# Changes to an antibody Fv modelled against a HigA family antidote protein

A helical tyrosine, flanked by nonpolar and charged side chains, marked the site examined on the target, a HigA family addiction module antidote protein from Lactobacillaceae (possibly a single domain of it). All structures and binding outcomes described here were computed, and none was measured.

Target sequence: MRKIPTTKIGEVLTDEFMKPLGISEDSLATKLNIPTDKVKSILQDNLVITPDLSARLGRLFGVSRNYFLKLQEDIIRRKTTDQL

Starting antibody Fv: VH: EVQLVQSGAEVKKPGESLKISCKGSGYGLFYQWVGWVRQMPGKGLEWMGVIAPFDSNIRYSPSFQGQVTISADKSISTAYLQWSSLKASDTAMYYCARELFFGENGRRTAKIYVWGKGTTVTVSS VL: QSVLTQPPSASGTPGQRVTISCSGSSSNFGDTDFYWYQQLPGTAPKLFIYRDNKRPSGVPDRFSGSKSGTSASLAISGLRSEDEADYYCAAWDNSLDEEVFGTGTKVTVL

Predicted complex (target, then binder):
């Protein structure tokens, strides 16, 4: 059984979505209609993903509206398990 | 970098079932859409459909809807393409690929940036 | 019905510039980005151009893409023997909600 590495939401968003699409922080902020500082906070894992933000990200990246909420919950669960 | 490892070549008879696999290294398949593309011998590329394993979202090309089943097991980072009853016309190379979608206001564009090496399926009497 | 049309072949001598067209209807492809894939004989396709004119890391800058209306073009400057391959454009059909590959162009280096 292989252990899945602990992943941060900012790392997933940067490496699996933004970089392959060539999307900058400023472009993401414009597309989400939120300040660039808020985008930076999300990418640094300093901001909790809200249902509204998850819905906006899902629409933008073609995943379900709950995708990033579920990802956030899953990452928290993995951290708790790994610490035990 | 992320790799996609596809199952080996298959030689089958008409009417048999088949399930081929595509396994992602690292966490590549966990977060992204996995697409399937058919290429019949000497022909071009045909998009079959796509699955997002993490949220169980599946989308089929109208031409392949009901002809194949796309599925995934996210716990082992593996996507599948499956036939219940093969036909000789299913003889082809089948690629899995990572796809990304991007768009605004319901409009989408799709990018395929990582391709598996393909699985050859031969269906003959 | 939804088709991205490419010339079936194109050729050039080493050092020449070769261009490949890709055209589709405005009703299906008017608001979409175009992608280009190279398929060397016996291998899987590889992304060469994304979002009309961008190159992934590792693709030589002698490959360039452009778009005008619902038509896209791939240009190969300084043609080399290793460029002999099939080239496919691709775009999302926003009317049928599916990805469509072009008919394909075989590039031959003379």
């Amino acid at each position: 059984m292989r252990k899945i590495p602990t992943t941060k939401i900012g790392e997933v968003l940067t490496d699996e979505f933004m970089k392959p699409l060539g999307i900058s922080e400023d472009s993401l902020a414009t597309k989400l209609n939120i300040p660039t500082d808020k985008v930076k906070s999300i990418l640094q894992d300093n901001l909790v993903i809200t249902p509204d933000l998850s819905a906006r990200l899902g629409r933008l990246f073609g995943v379900s509206r709950n995708y990033f909420l579920k990802l956030q919950e899953d990452i928290i669960r993995r951290k708790t398990t790994d610490q035990l | 970098e992320v790799q996609l490892v596809q199952s080996g070549a298959e030689v089958k008879k008409p009417g048999e079932s088949l399930k081929i696999s595509c396994k992602g290294s690292g966490y590549g398949l966990f977060y992204q859409w996995v697409g399937w593309v058919r290429q019949m011998p000497g022909k071009g590329l045909e998009w079959m459909g796509v699955i997002a394993p993490f949220d169980s979202n599946i989308r089929y090309s109208p031409s392949f809807q009901g002809q194949v089943t796309i599925s995934a097991d996210k716990s082992i980072s593996t996507a599948y393409l499956q036939w219940s009853s093969l036909k000789a016309s299913d003889t082809a190379m089948y690629y899995c690929a990572r796809e990304l979608f991007f768009g605004e206001n319901g409009r989408r564009t799709a990018k395929i940036y990582v391709w598996g090496k393909g699985t050859t399926v031969t269906v003959s009497s | 019905q939804s088709v991205l049309t490419q010339p079936p072949s194109a050729s050039g001598t080493p050092g020449q510039r070769v261009t490949i067209s890709c055209s589709g209807s405005s009703s299906n492809f008017g608001d979409t980005d175009f992608y280009w894939y190279q398929q060397l004989p016996g291998t899987a396709p590889k992304l060469f151009i994304y979002r009309d004119n961008k190159r992934p890391s590792g693709v030589p800058d002698r490959f360039s893409g452009s778009k005008s209306g619902t038509s896209a073009s791939l240009a190969i400057s300084g043609l080399r023997s290793e460029d002999e391959a099939d080239y496919y454009c691709a775009a999302w059909d926003n009317s049928l909600d599916e990805e469509v590959f072009g008919t394909g162009t075989k590039v031959t280096v003379l």

HC and LC denote the antibody's heavy and light chains, and numbering runs sequentially along each chain. Each design was compared with the parent sequence, the best obtained up to that point.

## 1. HC Phe54Leu/Tyr113Asn

For the HC Phe54Leu/Tyr113Asn variant, the predicted strength of binding persisted. In CDR-H2, leucine retained the contacts of phenylalanine with target Tyr67, Lys70 and Leu71, suggesting that this patch did not require a ring. In CDR-H3, HC Asn113 lost the tyrosine's contact with target Pro20. The parent sequence was retained.

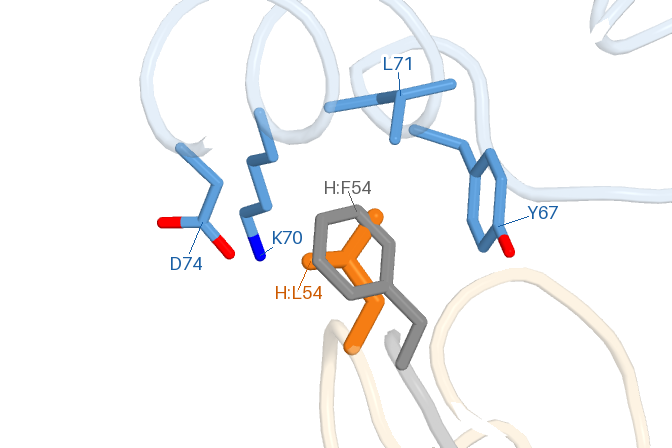
HC Phe54Leu beside target Tyr67, Lys70, Leu71 and Asp74, with the old side chain in gray, the new one in orange and target residues in blue. Only one of the repeated predictions is pictured each time, with dashes for its possible hydrogen bonds; the description keeps to bonds found in a majority of the models.

## 2. HC Gln32Glu/Phe102Ile

Modelled engagement of the target by the HC Gln32Glu/Phe102Ile variant waned sharply, and no reliable complex emerged. HC Gln32 in CDR-H1 had hydrogen-bonded to the backbone of target Glu16, and HC Phe102 in CDR-H3 had lain against target Leu21, Ile23, Lys31, Leu60 and Phe61. Glutamate may have been repelled by target Glu16, or isoleucine may have underfilled this largely hydrophobic pocket. Neither change was kept.

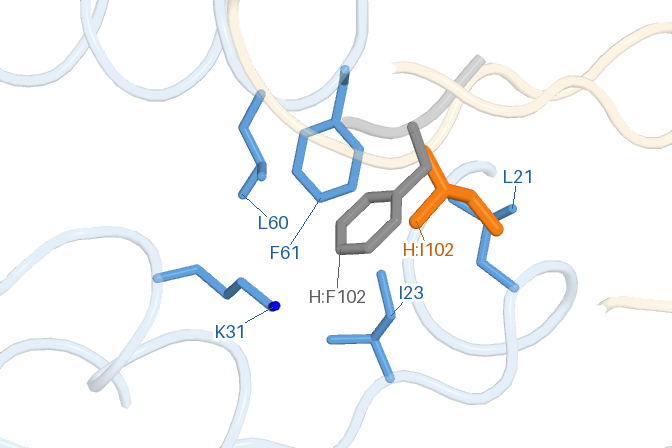
HC Phe102Ile, superimposed on the parent pose, with target Leu21, Ile23, Lys31, Leu60 and Phe61.

## 3. HC Gln32Gly/Gly103Asn

By the model's reckoning, the HC Gln32Gly/Gly103Asn variant was a stronger binder than the parent sequence. HC Gly32 gave up the bond to target Glu16 and only grazed target Tyr67. In CDR-H3, HC Asn103 preserved the main-chain hydrogen bond with target Leu60 and added a bond to the backbone of target Arg59. HC Asp55 also gained a salt bridge with target Lys70. The new polar contacts may have outweighed the loss, and both changes were carried forward.

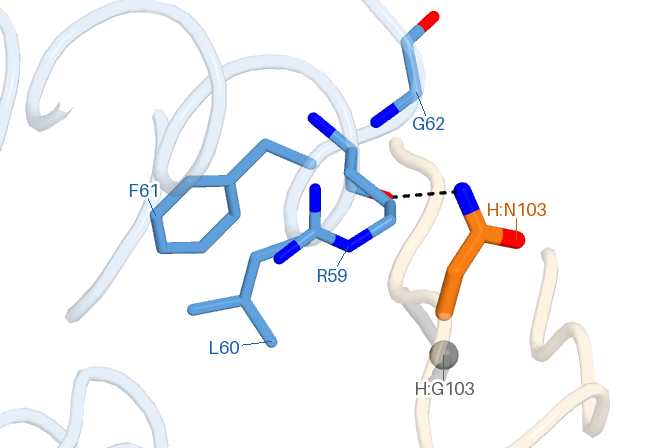
HC Gly103Asn with target Arg59, Leu60, Phe61 and Gly62.

## 4. HC Ile58Thr/Lys111Gln

The computed effect of HC Ile58Thr/Lys111Gln on binding was strongly unfavorable, and the antibody could not be placed with confidence. HC Lys111 in CDR-H3 had rested on target Pro20 and hydrogen-bonded to its backbone, whereas HC Ile58 in CDR-H2 had no consistent target contact. Glutamine may have offered the proline too little nonpolar surface, or threonine may have disturbed CDR-H2. The parent sequence stood.

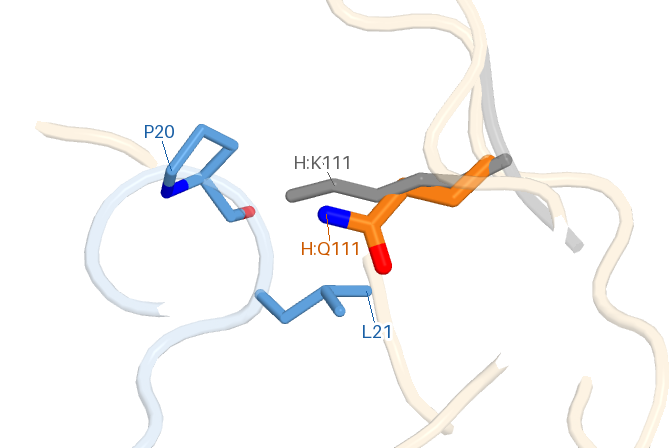
HC Lys111Gln, overlaid on the parent pose, with target Pro20 and Leu21.

## 5. HC Tyr31Phe

For the HC Tyr31Phe variant, the expected strength of binding was about the same. The CDR-H1 tyrosine had touched target Val12 and Leu71 and formed hydrogen bonds with target Asp74 and, through the backbone, Tyr67. Phenylalanine lost these bonds but kept the nonpolar contacts and reached target Thr7 and Glu16. The hydroxyl therefore appeared dispensable. Tyrosine remained in the parent sequence.

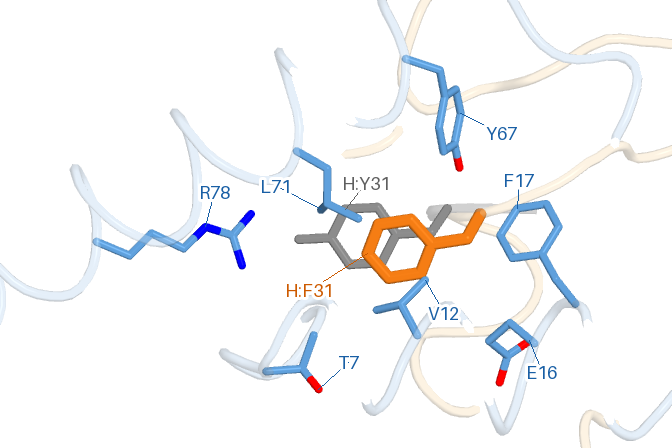
HC Tyr31Phe with target Thr7, Val12, Glu16, Phe17, Tyr67, Leu71 and Arg78.

## 6. HC Phe54Tyr/Asn103Asp

Predicted engagement by the HC Phe54Tyr/Asn103Asp variant fell steeply, leaving no dependable model of the complex. A hydroxyl at HC 54 may have crowded target Tyr67, Lys70 and Leu71. Alternatively, aspartate at HC 103 may have brought negative charge too near the backbone carbonyls of target Arg59 and Leu60, where asparagine had been bonded. Both changes were discarded.

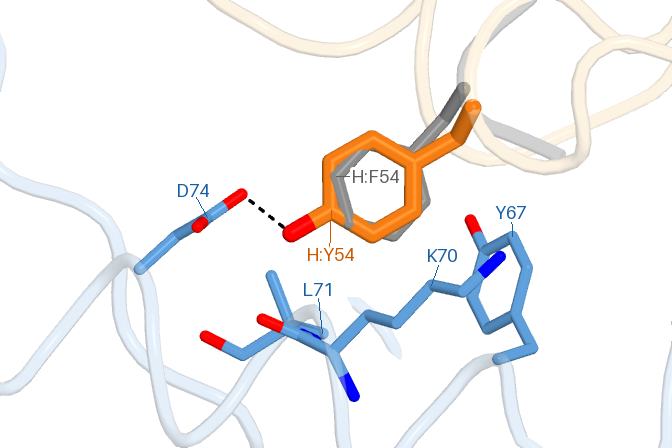
HC Phe54Tyr with target Tyr67, Lys70, Leu71 and Asp74.

## 7. HC Glu99Ala/Leu100Ala

The model rated the HC Glu99Ala/Leu100Ala variant a stronger binder than the parent sequence. Neither residue at HC 99 made steady contact with the target. HC Leu100 had touched target Phe17, Pro20 and Leu21, while alanine reached only Leu21. The contacts did not explain the gain, although smaller side chains or the loss of a charge might have let CDR-H3 settle more easily. This variant became the parent sequence.

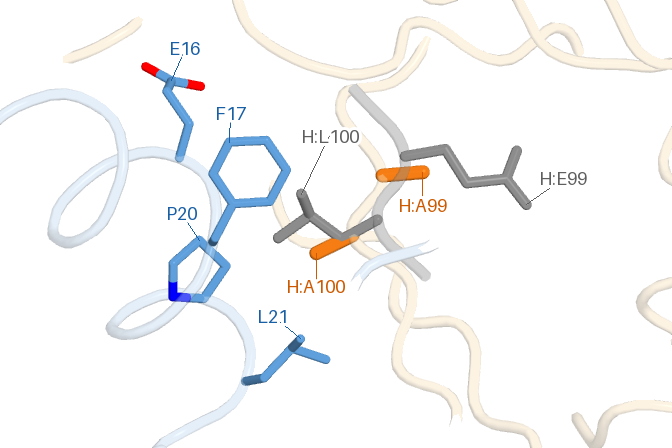
HC Glu99Ala/Leu100Ala with target Glu16, Phe17, Pro20 and Leu21.

## 8. HC Phe30Leu/Tyr31Lys

HC Phe30Leu/Tyr31Lys had a markedly unfavorable effect on predicted binding. HC 30 was peripheral, brushing target Arg78 before and Tyr67 after. HC Lys31 kept contact with target Thr7, Val12 and Tyr67 but lost Leu71 and the hydrogen bond that tyrosine made with Arg78 in this parent. The salt bridge from HC Asp55 to target Lys70 also disappeared. A flexible cation probably replaced the ring poorly, though HC Leu30 may have contributed. Neither change was adopted.

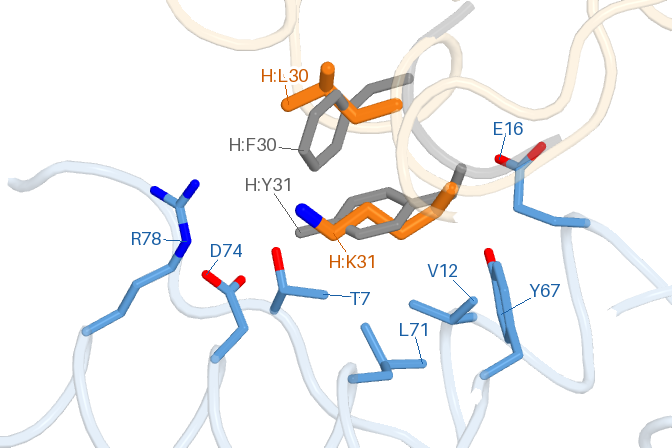
HC Phe30Leu/Tyr31Lys with target Thr7, Val12, Glu16, Tyr67, Leu71, Asp74 and Arg78.

## 9. HC Tyr31Asn

For the HC Tyr31Asn variant, the computed strength of binding shrank greatly. Asparagine touched only target Val12, losing Thr7, Leu71 and the hydrogen bonds to Tyr67 and Arg78. As the sole change, it established the importance of HC 31 in the model, and suggested that a short polar side chain could not span this surface. Tyrosine was kept.

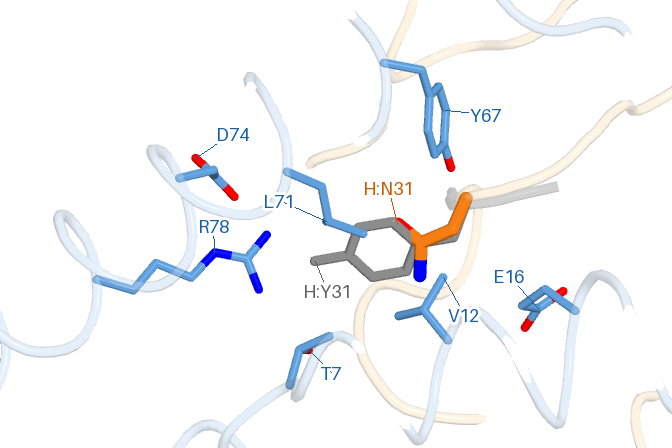
HC Tyr31Asn with target Thr7, Val12, Glu16, Tyr67, Leu71, Asp74 and Arg78.

## 10. HC Tyr31Trp

Modelled engagement by the HC Tyr31Trp variant persisted essentially unchanged. Tryptophan covered target Thr7, Val12 and Leu71, added Glu16 and preserved the backbone bond with Tyr67, while the bond to Arg78 was lost. Taken with the other substitutions here, this pointed to a need for a broad aromatic face more than for a particular polar group. The parent sequence was unchanged.

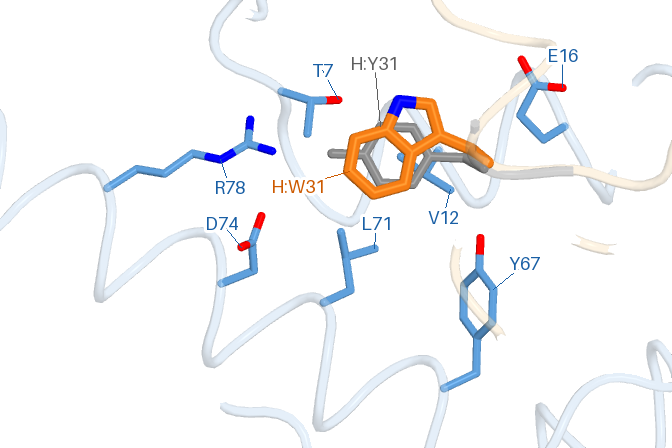
HC Tyr31Trp with target Thr7, Val12, Glu16, Tyr67, Leu71, Asp74 and Arg78.

## 11. HC Asn103Arg/LC Arg51His

In the model, the HC Asn103Arg/LC Arg51His variant was about as good a binder as the parent sequence. The bond from HC 103 to target Leu60 survived, as expected of a link between main chains. In CDR-L2, histidine removed a positive charge from near target Lys31 and hydrogen-bonded to the backbone of target Leu21. This apparent relief brought no net gain, and neither change was carried forward.

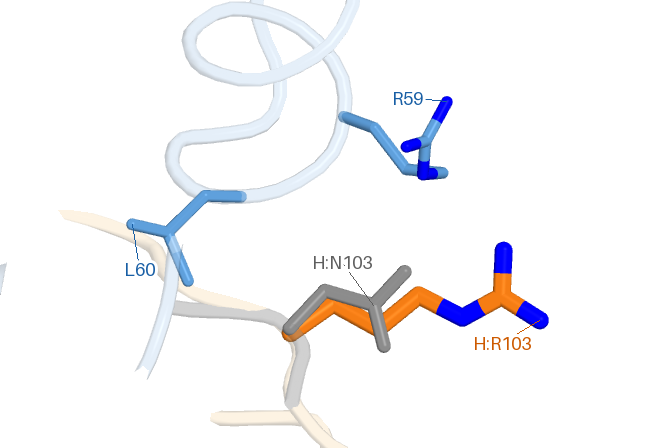
HC Asn103Arg with target Arg59 and Leu60.

## 12. HC Glu104Leu/Tyr113Ile

The predicted effect of HC Glu104Leu/Tyr113Ile on binding was unfavorable. Leucine in CDR-H3 abolished the salt bridge with target Lys31, and HC Phe102 also lost touch with that lysine. HC Ile113 still met target Pro20, as tyrosine had. The missing charge pair was a plausible cause, but a cost from isoleucine could not be excluded. The parent sequence stood.

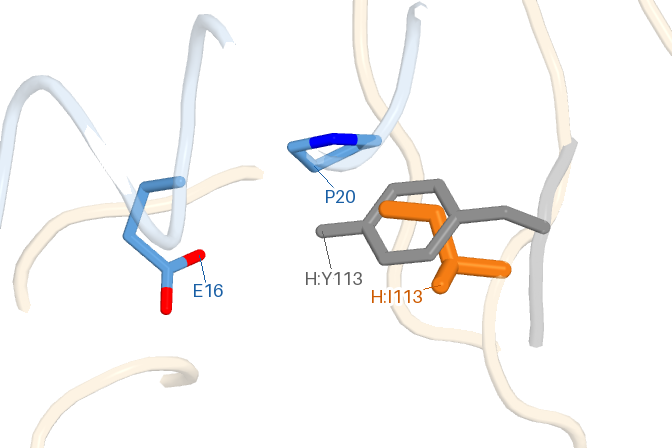
HC Tyr113Ile with target Glu16 and Pro20.

## 13. HC Gly28Asp/Glu104Asp

For the HC Gly28Asp/Glu104Asp variant, the predicted strength of binding grew. HC Asp28 in CDR-H1 made glancing contact with target Ile4 and Glu16, where glycine had made none. HC Asp104 maintained the salt bridge with target Lys31, and HC Ala100 gained contact with target Pro20. The shorter acid may have held the lysine with less flexibility, although the two changes were not separated. Both entered the parent sequence.

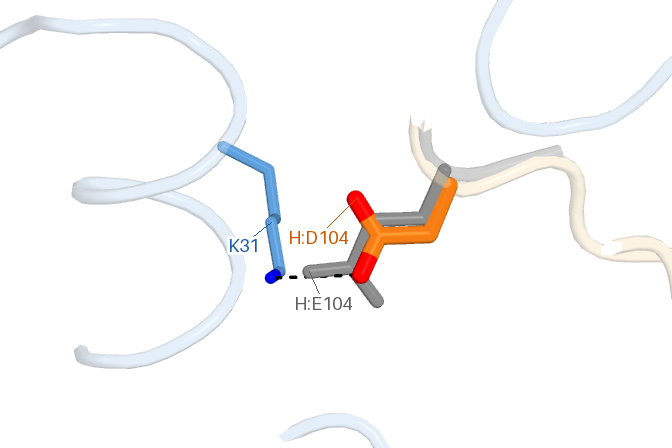
HC Glu104Asp with target Lys31.

## 14. HC Phe54Ile/Tyr113Glu

Computed engagement by the HC Phe54Ile/Tyr113Glu variant dropped sharply. HC Ile54 still touched target Tyr67, Lys70 and Leu71, whereas HC Glu113 scarcely reached target Pro20. Lost proline contact alone seemed insufficient, since design 1 had tolerated it. Negative charge near target Glu16, or a poor fit of the β-branched isoleucine, may have been responsible. Neither change was retained.

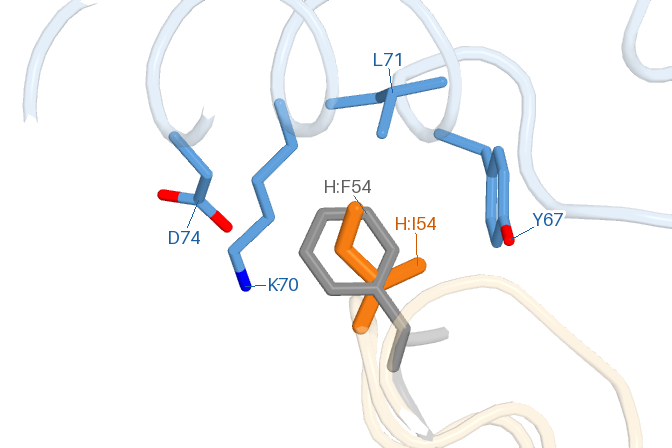
HC Phe54Ile with target Tyr67, Lys70, Leu71 and Asp74.

## 15. HC Lys111Ile

By the model's estimate, the HC Lys111Ile variant bound more strongly than the parent sequence. Isoleucine gave up the hydrogen bond to the backbone of target Pro20 but remained against Pro20 and Leu21. Framework residue LC Tyr50 gained contact with target Leu21 as HC Ala100 lost it. This single change suggested that the patch valued nonpolar cover above a charged hydrogen-bond donor, consistent with the result for glutamine in design 4. It was carried forward.

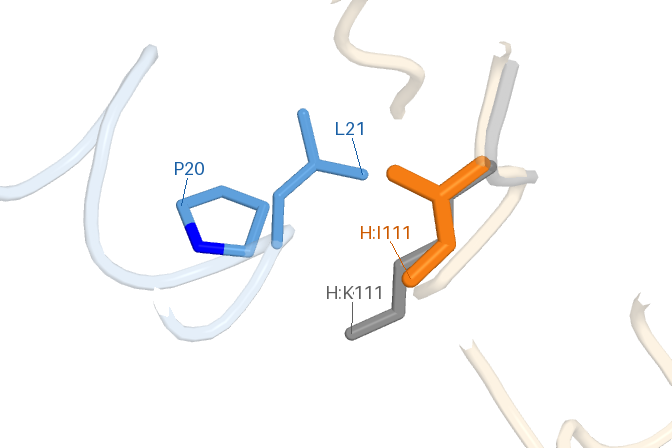
HC Lys111Ile with target Pro20 and Leu21.

## 16. HC Ala100Ile/Phe102Tyr

The modelled effect of HC Ala100Ile/Phe102Tyr on binding was strongly unfavorable. HC Ile100 touched target Phe17 and Leu21 instead of Pro20, and HC Ile111 also lost Pro20. HC Tyr102 kept target Ile23, Leu60 and Phe61, added Leu21 and hydrogen-bonded to Lys31. These added contacts did not account for the decline, but the extra bulk may have displaced the loop, or the hydroxyl may have been costly to bury. Both changes were dropped.

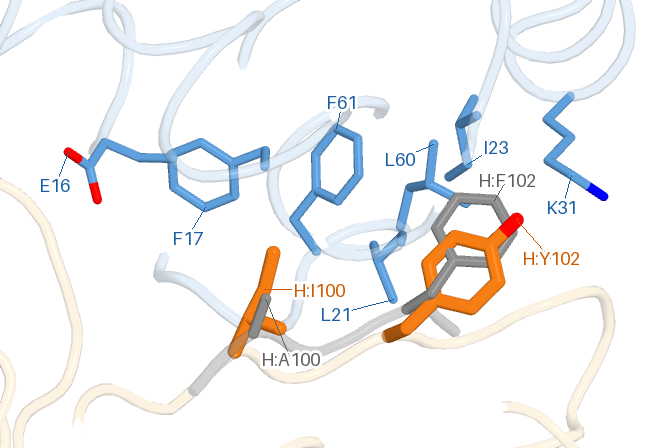
HC Ala100Ile/Phe102Tyr with target Glu16, Phe17, Leu21, Ile23, Lys31, Leu60 and Phe61.

## 17. HC Asp104Glu/Tyr113Ile

For the HC Asp104Glu/Tyr113Ile variant, the expected strength of binding shrank. The changed positions kept their respective contacts with target Lys31 and Pro20. However, HC Ala100 and Ile111 lost Pro20, LC Arg51 lost its bond to the backbone of target Leu21, and HC Lys74 approached the like-charged target Arg78. The interface appeared to have shifted. HC Tyr113Ile was shared with design 12 but was never tested alone. The parent sequence was retained.

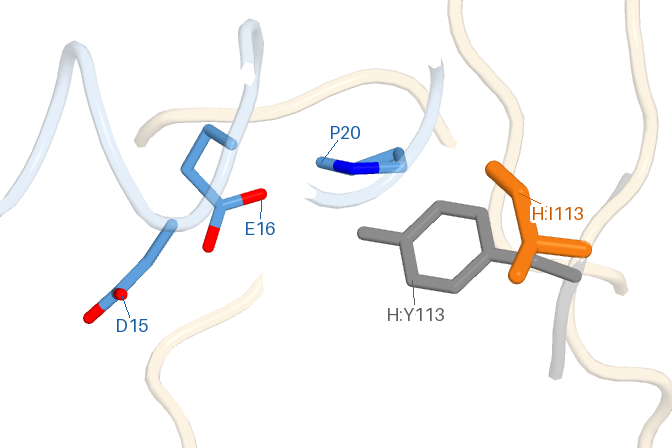
HC Tyr113Ile with target Asp15, Glu16 and Pro20.

## Final sequence and preferences of the site

Design 15 was the best overall, carrying HC Gly28Asp/Gln32Gly/Glu99Ala/Leu100Ala/Gly103Asn/Glu104Asp/Lys111Ile and an unchanged LC. It was predicted to bind far better than the starting antibody, with a confidently modelled interface.

Final sequence: VH: EVQLVQSGAEVKKPGESLKISCKGSGYDLFYGWVGWVRQMPGKGLEWMGVIAPFDSNIRYSPSFQGQVTISADKSISTAYLQWSSLKASDTAMYYCARAAFFNDNGRRTAIIYVWGKGTTVTVSS VL: QSVLTQPPSASGTPGQRVTISCSGSSSNFGDTDFYWYQQLPGTAPKLFIYRDNKRPSGVPDRFSGSKSGTSASLAISGLRSEDEADYYCAAWDNSLDEEVFGTGTKVTVL

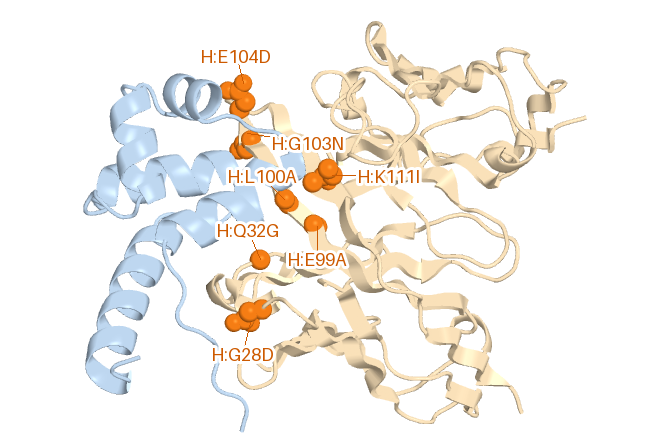
The whole final complex, with the target in pale blue, the antibody in pale orange and side chains that differ from the start as orange spheres.

The predictions favored nonpolar cover across the site. The surface at target Thr7, Val12 and Leu71 called for an aromatic residue at HC 31, whether tyrosine, phenylalanine or tryptophan. Target Tyr67, Lys70 and Leu71 accommodated phenylalanine or leucine at HC 54. Every leading design kept HC Phe102 against target Ile23, Leu60 and Phe61. Target Pro20 and Leu21 favored isoleucine at HC 111, with alanines at HC 99 and 100 and tyrosine at HC 113.

The favored polar contacts included an acid at HC 104, aspartate in the best design, paired with target Lys31, and the main-chain bond from HC 103 to target Leu60. The salt bridge from HC Arg98 to target Glu16 and the hydrogen bonds from HC Asp55 to target Ser64 were present in both the starting and final models, but those positions were not varied.

The clearest change to avoid was a small polar residue at HC 31. Evidence from paired changes, and therefore less certain, also argued against lysine at HC 31, acids at HC 32, 103 and 113, tyrosine or isoleucine at HC 54 and 102, bulk at HC 100, leucine at HC 104, glutamine at HC 111 and isoleucine at HC 113.